User: How can an antibody grip a largely helical surface where acidic side chains lie among exposed nonpolar ones? The target is a bacterial DUF4286 family protein.

Target sequence: MSDLPEHMLIVTARVDPSVESEWNHWYDAVHLPEILDCPGFLDARRYVTAFDGQREYVTVYRLASPTALDGEIFNARRGWYQFAAHVTATVRAFTALKMETGS

Starting antibody Fv: VH: EVQLVQSGAEVKKPGASVKVSCKASGYTNNSRLTHWVRQAPGQGLEWMGRILLLDGTTNYAQKFQGRVTMTRDTSISTAYMELSRLRSDDTAVYYCARGIMEYWGQGTLVTVSS VL: QSVLTQPPSVSEAPRQRVTISCSGSSSNFGGYFDHWYQQLPGKAPKLLIYYGNKRPAGVSDRFSGSKSGTSASLAISGLQSEDEADYYCAAIDYKLYTWVFGGGTKLTVL

Structure prediction before any mutation:
């Protein structure tokens, strides 16, 4: 019915321009594949926009359920590693909102 | 529970190619990393590269660029490593491993001799 | 080429404690974390420690790891004869984005 995820993890990030190219290469080549290898992580896509002259990045992970975030493997692999001092990020899980029709 | 079962031992002549398979059980998900690591007799572990089974993207150690090809067949949960233009110093046990290499296959001995 | 250096061998008496060091040849390993693998004779490697100090389920708390900069250590307490094995550290070289294994350390329990 929908290509949109029932459960998702959204990661927003800004990165210092001085390491942005290296960070993107690392993220695509190393980190994203390692997170996708975690139980309950089904798919992902990265997005970028310019906002007030700054780039902002978003990664959307499709999750099997919110319990994917409780896994020992995911919690061991998450983080920004050598880039930690250069990245400002938020990480939040969402579940699809079910709306009722009013009377 | 994950089990990784590799193809059997091979004897090859210099200049030939070898293709080792690694079949996983207990997975139905195509998003898994598979690493290939070799170990020459009496030597340490040497990382060769990895493939993401979801989309087939690869990353190879520089030493093996141009000689190694990693592929997969998701319909049978199997990864492959092919090493071409074999030489005697390619004699080794070749392992597949998954994730951060917490699951390992039993190893495949490849002997290259004239 | 980046190298992880380990002592080729260590030995210690039963019930004692031993440490195995792992040193990176360059800052390329800074910011990454080390894993440790045990390889019993004739067997495939087994993960003991991941991300510097974490143990998978089923690994005894006699095994512990630590990391400082480009150096890491594996400690094994209460040594037993079944701990005789080769031990490898591993890390990602973040400039080349490749995995690197240390040369391995043979542990003998005397």
């Amino acid at each position: 019915m929908s290509d949109l995820p029932e459960h998702m993890l959204i990661v927003t990030a800004r990165v210092d321009p001085s390491v942005e190219s290296e960070w993107n290469h690392w993220y695509d080549a190393v980190h994203l594949p390692e997170i996708l290898d975690c139980p309950g992580f089904l798919d992902a896509r990265r997005y970028v926009t310019a906002f007030d002259g700054q780039r902002e990045y978003v990664t959307v992970y499709r999750l099997a359920s919110p319990t994917a975030l409780d896994g020992e493997i995911f919690n061991a692999r998450r983080g920004w590693y050598q880039f930690a001092a250069h990245v400002t990020a938020t990480v939040r899980a969402f579940t699809a909102l079910k709306m009722e029709t009013g009377s | 529970e994950v089990q990784l079962v590799q193809s059997g031992a091979e004897v090859k002549k210099p200049g030939a190619s070898v293709k080792v398979s690694c079949k996983a059980s207990g997975y139905t998900n195509n998003s898994r990393l598979t690493h290939w690591v070799r170990q020459a007799p009496g030597q340490g572990l040497e990382w060769m590269g990895r493939i993401l089974l979801l989309d087939g993207t690869t990353n190879y150690a520089q030493k093996f660029q141009g000689r190694v090809t990693m592929t997969r067949d998701t319909s049978i949960s199997t990864a492959y490593m092919e090493l071409s233009r074999l030489r005697s110093d390619d004699t080794a046990v070749y392992y597949c491993a998954r994730g951060i290499m917490e699951y390992w296959g039993q190893g495949t001995l490849v002997t290259v001799s004239s | 080429q980046s190298v992880l250096t380990q002592p080729p061998s260590v030995s210690e008496a039963p019930r004692q404690r031993v440490t195995i060091s792992c040193s990176g040849s360059s800052s390329n390993f800074g910011g990454y974390f080390d894993h440790w693998y045990q390889q019993l004779p004739g067997k495939a490697p087994k993960l003991l420690i991941y991300y510097g100090n974490k143990r998978p389920a089923g690994v005894s708390d006699r095994f512990s790891g630590s990391k400082s900069g480009t150096s890491a250590s594996l400690a094994i307490s209460g040594l037993q004869s079944e701990d005789e094995a080769d031990y490898y550290c591993a890390a990602i070289d973040y400039k080349l984005y490749t995995w690197v294994f240390g040369g391995g350390t043979k542990l003998t329990v005397l």

Expert: It has to cover the nonpolar patches while giving nearby charges polar partners. Every structure and outcome here is computed, and none is measured. Numbering is sequential along each chain; H: and L: mark the antibody's heavy and light chains, and target residues have no prefix. The reference is the best design so far.

User: What happens with glycine in place of H:Leu52, which has no consistent target contact?

Expert: Predicted affinity is lower, and the mutant cannot be placed reliably. Contacts don't explain this, though glycine may loosen the loop.

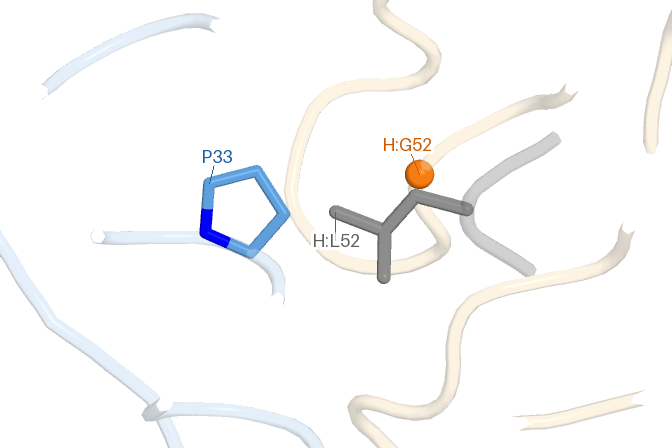
Glycine in place of H:Leu52 near Pro33, with the old side chain gray, the new residue orange and the target blue. Each close-up shows one of several predicted models, with close polar atoms joined by dashes; the text counts only contacts that most of the models share.

User: Take threonine in place of H:Ile100, tyrosine in place of H:Glu102, leucine in place of L:Tyr51 and asparagine in place of L:Tyr97.

Expert: H:Ile100 grazes Arg77, H:Glu102 forms a salt bridge with it, and L:Tyr51 rests against Ala76 and Arg77. L:Tyr97 covers His25 and Trp26 and hydrogen-bonds to the Glu22 backbone. This mutant is predicted to bind worse, with no dependable pose. Losing the charge pair or the light-chain rings could be responsible.

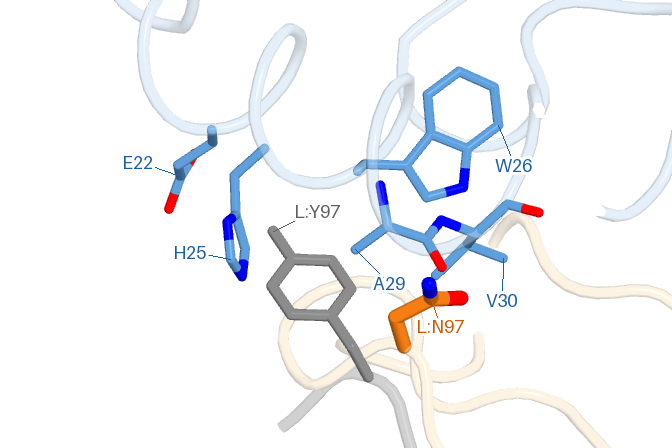
Asparagine in place of L:Tyr97, overlaid on the reference pose by Glu22, His25 and Trp26.

User: And arginine in place of L:Lys54, which touches Ala76, with aspartate in place of that same L:Tyr97?

Expert: Predicted affinity decreases, and the placement is uncertain. Aspartate removes a ring and may repel Glu22, but its effect can't be separated from the arginine's.

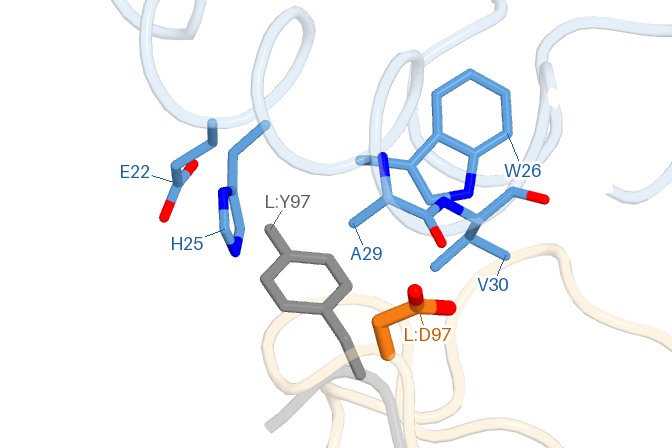
Aspartate in place of L:Tyr97, overlaid on the reference pose by Glu22, His25 and Trp26.

User: What about asparagine in place of H:Gly99, alanine in place of L:Gly31, and leucine in place of both L:Tyr51 and L:Tyr94?

Expert: H:Gly99 skims Asp37 and Arg77, and L:Gly31 skims Tyr81 and Gln82. L:Tyr51 meets Ala76 and Arg77, while L:Tyr94 meets Gln82. Predicted affinity is lower, and no trustworthy pose emerges. Lost aromatic surface or crowding at the glycine positions might contribute.

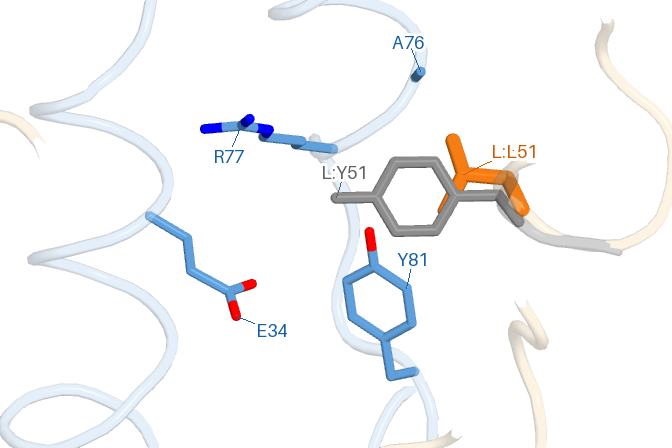
Leucine in place of L:Tyr51, overlaid on the reference pose by Ala76 and Arg77.

User: What about phenylalanine in place of L:Ile92, which sits against Val30?

Expert: Predicted affinity is far higher, making this the reference. The ring covers both Ala29 and Val30, probably filling space over these small nonpolar residues. Elsewhere, H:Leu54 reaches Leu42 and L:Tyr94 hydrogen-bonds to Gln82, although H:Arg50 loses its bond to the Ala29 backbone and L:Lys54 leaves Ala76.

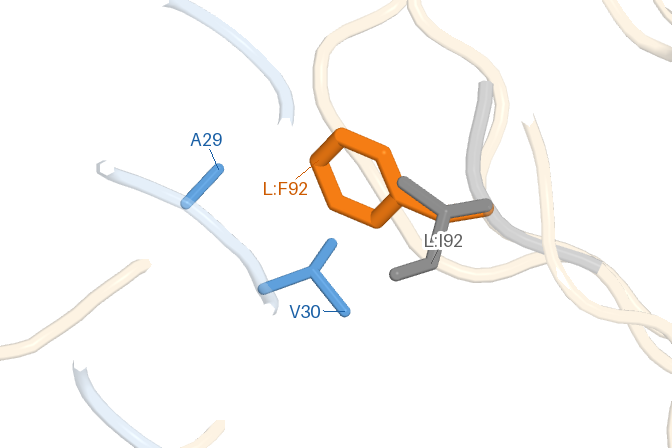
Phenylalanine in place of L:Ile92 by Ala29 and Val30, with the old binder overlaid on the new pose.

User: Consider aspartate in place of H:Arg32, asparagine in place of H:Gly99, arginine in place of H:Glu102 and phenylalanine in place of L:Tyr97.

Expert: H:Arg32 hydrogen-bonds to the Phe41 backbone, H:Gly99 skims Asp37 and Arg77, H:Glu102 pairs with Arg77, and L:Tyr97 now covers His25 and Ala29. The mutant is predicted to bind far worse and lacks a reliable pose. The charge reversals are plausible causes, putting like charges near Asp37 and Arg77.

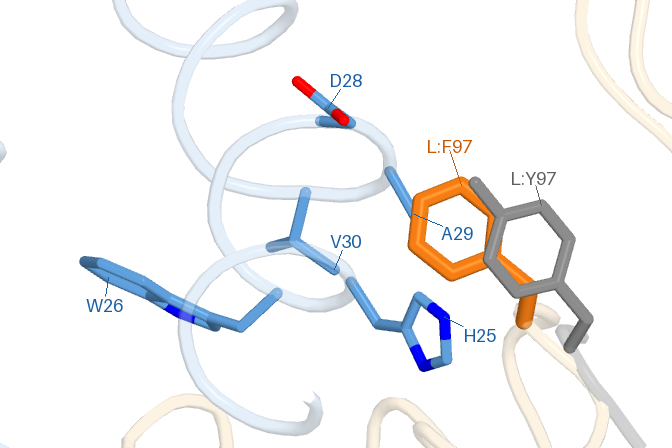
Phenylalanine in place of L:Tyr97, overlaid on the reference pose by His25 and Ala29.

User: And just serine in place of H:Arg32, the partner of the Phe41 backbone?

Expert: Predicted affinity decreases. Serine only brushes Asp37, apparently too short to reach Phe41. H:Leu54 also leaves Leu42, though L:Tyr51 gains contact with Glu34.

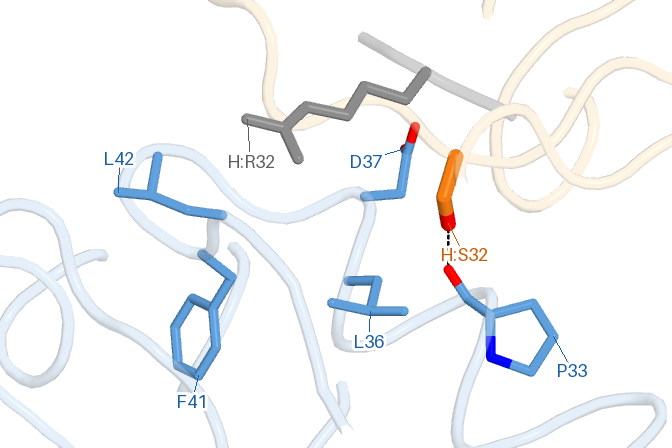
Serine in place of H:Arg32, near Asp37, Phe41 and Leu42.

User: Take tyrosine in place of H:Arg32, leucine in place of L:Phe33, aspartate in place of L:Tyr94 and tryptophan in place of L:Tyr97.

Expert: H:Arg32 bonds to Phe41, and L:Phe33 lies against Trp26, Val30 and Tyr81. L:Tyr94 touches Glu22 and Trp26 and bonds to Gln82, while L:Tyr97 covers His25 and Ala29. Predicted affinity is much lower, with the pose unresolved. Disrupted aromatic packing and an acid near Glu22 may both matter.

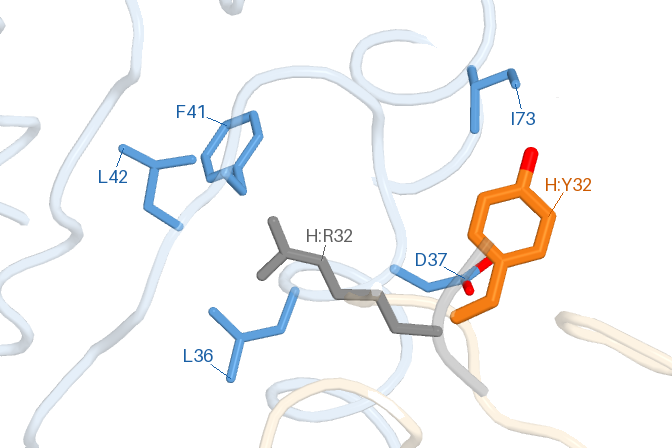
Tyrosine in place of H:Arg32, overlaid on the reference pose by Leu36, Asp37 and Phe41.

User: What of glutamate in place of H:Thr34 and threonine in place of L:Gly31? Neither original residue keeps a target contact.

Expert: Predicted affinity increases, and both mutations join the reference. Neither new residue holds a contact either, but L:Phe29 now meets Val19, Gln82 and Phe83. The effect seems indirect, perhaps through loop shape, and could come from either mutation.

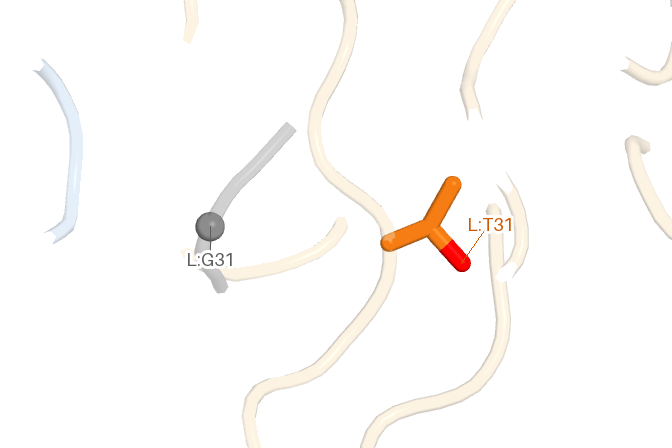
Threonine in place of L:Gly31, with the old binder overlaid on the new pose and no target residue close enough to draw.

User: How about serine in place of H:Ile100, which now rests on Glu34 and Arg77?

Expert: Predicted affinity decreases sharply. Serine hydrogen-bonds to both residues, but L:Phe29 loses its recent contacts. The new bonds probably don't repay the lost packing, since charged side chains already bond well with water.

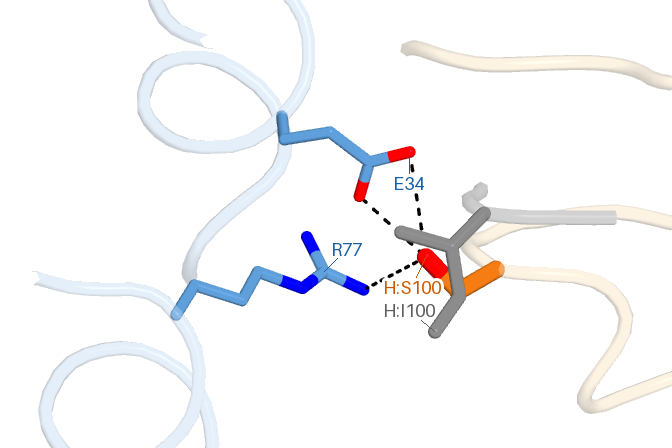
Serine in place of H:Ile100, beside Glu34 and Arg77.

User: Consider serine in place of H:Arg32, phenylalanine in place of H:Leu52, lysine in place of H:Leu54 and proline in place of L:Phe33.

Expert: H:Arg32 bonds to the Phe41 backbone and, through its own backbone, to Asp37. H:Leu52 grazes Pro33 and Leu36, H:Leu54 touches Asp43, and L:Phe33 now has no lasting contact. The mutant is predicted to bind better and becomes the reference.

H:Ser32 keeps the Asp37 bond, H:Phe52 lies against Leu36, and H:Lys54 bonds to the Leu36 and Phe41 backbones; L:Pro33 has no steady partner. H:Arg50 regains Ala29, and L:Phe29 moves to Ser21 and His25. Lysine may take over arginine's role at Phe41, which would explain why serine is tolerated here, but no mutation's share is isolated.

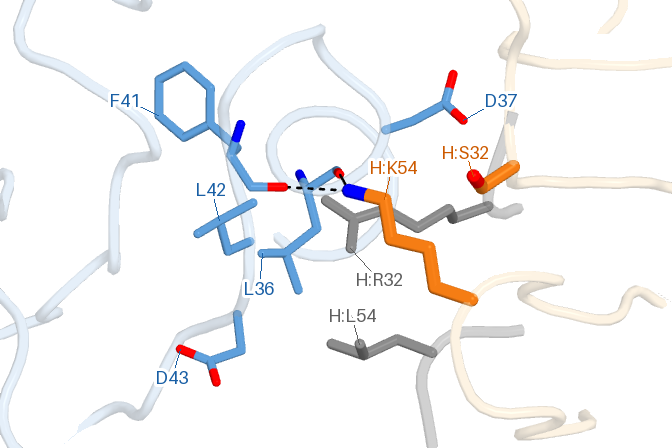
Serine in place of H:Arg32 and lysine in place of H:Leu54, near Leu36, Asp37 and Phe41.

User: And asparagine in place of H:Ser31, which hydrogen-bonds to Asp37?

Expert: Predicted affinity is far lower. Asparagine bonds to the backbones of Leu36, Asp37, Phe41 and Leu42, but the pose shifts, and H:Ser32 and H:Leu33 lose their backbone bonds to Asp37. That arrangement seems worth more than the replacements.

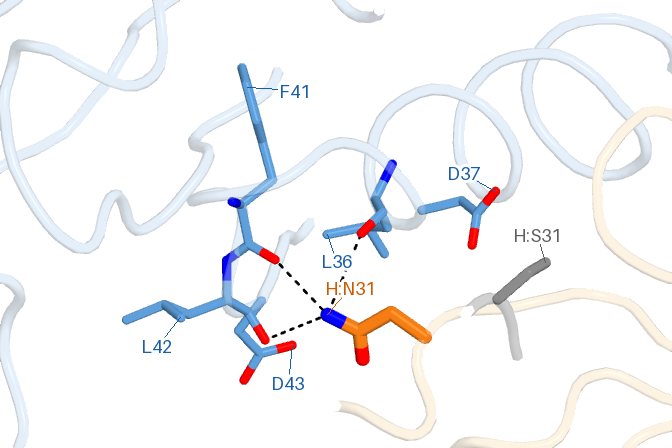
Asparagine in place of H:Ser31 by Leu36, Asp37 and Phe41, with the old binder overlaid on the new pose.

User: Take serine in place of H:Asn29, tryptophan in place of H:Glu102, and arginine in place of both L:Lys54 and L:Tyr94.

Expert: H:Asn29 brushes Pro39, H:Glu102 pairs with Arg77, L:Lys54 bonds to the Ala76 backbone, and L:Tyr94 covers His25 and Trp26. This mutant is predicted to bind much worse. In a shifted pose, H:Ser29 grazes Asp37, H:Trp102 bonds to Glu34 and leans on Arg77, L:Arg54 meets Tyr81, and L:Arg94 forms a salt bridge with Glu22. These apparently cannot replace the Arg77 salt bridge and the backbone bonds to Asp37, all now lost.

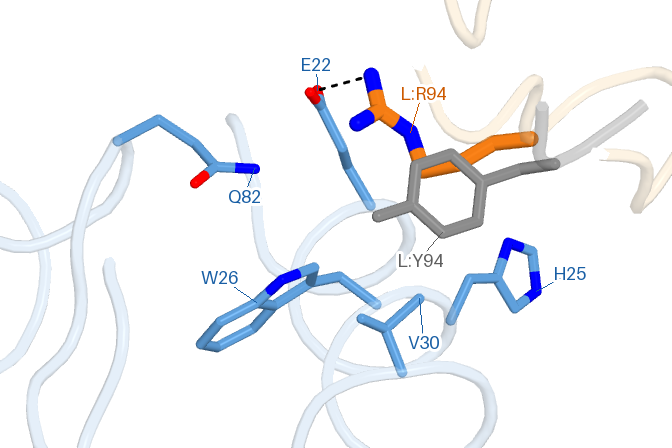
Arginine in place of L:Tyr94, near Glu22, His25 and Trp26.

User: What about asparagine in place of H:Ser31, Asp37's partner, with serine in place of H:Gly99, which skims Asp37 and Arg77?

Expert: Predicted affinity decreases greatly. H:Asn31 bonds to the Leu36 and Phe41 backbones, and H:Ser99 to Asp37 and Arg77. The pose moves and the backbone bonds from H:Ser32 and H:Leu33 to Asp37 disappear again, a likely cause.

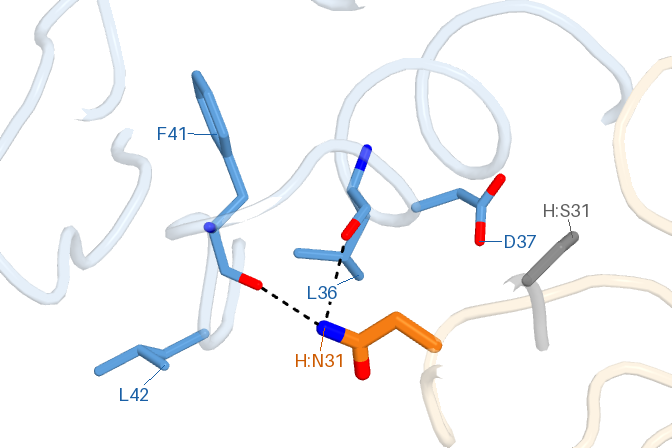
Asparagine in place of H:Ser31 by Leu36, Asp37 and Phe41, with the old binder overlaid on the new pose.

User: And serine in place of that lightly touching H:Gly99 alone?

Expert: Predicted affinity is far lower here too. Serine bonds to Asp37 and Arg77, but Asp37 loses its bonds to H:Ser31 and the H:Ser32 backbone, plus its packing with H:Leu33. Glycine probably leaves room for Asp37 to settle against that loop.

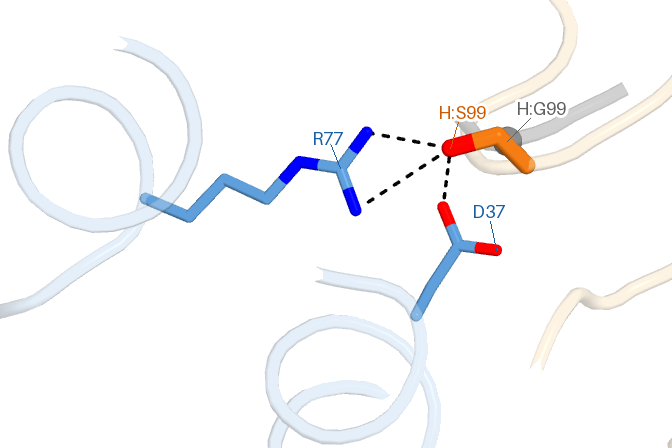
Serine in place of H:Gly99, beside Asp37 and Arg77.

User: Which design is best overall, and what does this target want?

Expert: The best carries L:Phe92, H:Glu34, L:Thr31, H:Ser32, H:Phe52, H:Lys54 and L:Pro33. It is predicted to bind far better than the start, with a confidently modelled interface.

Its sequence: VH: EVQLVQSGAEVKKPGASVKVSCKASGYTNNSSLEHWVRQAPGQGLEWMGRIFLKDGTTNYAQKFQGRVTMTRDTSISTAYMELSRLRSDDTAVYYCARGIMEYWGQGTLVTVSS VL: QSVLTQPPSVSEAPRQRVTISCSGSSSNFGTYPDHWYQQLPGKAPKLLIYYGNKRPAGVSDRFSGSKSGTSASLAISGLQSEDEADYYCAAFDYKLYTWVFGGGTKLTVL

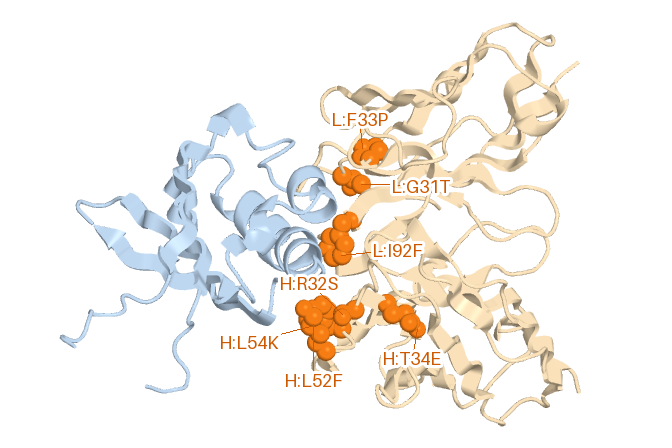
The whole final complex, with the target pale blue, the binder pale orange and side chains that differ from the start as orange spheres.

The predictions favor an aromatic ring at L:92 over Ala29 and Val30, the clearest single gain. They also favor small H:Ser31 and H:Gly99 around Asp37, nonpolar H:Ile100 against Glu34, and a long hydrogen-bond donor, such as H:Lys54, reaching the Phe41 backbone. Evidence from combined mutations, which is less certain, supports acidic H:Glu102 opposite Arg77 and tyrosines at L:51, L:94 and L:97.

They disfavor glycine at H:52, like charges facing Asp37 or Arg77, and added hydrogen bonds that come at the cost of packing or of the backbone's hold on Asp37.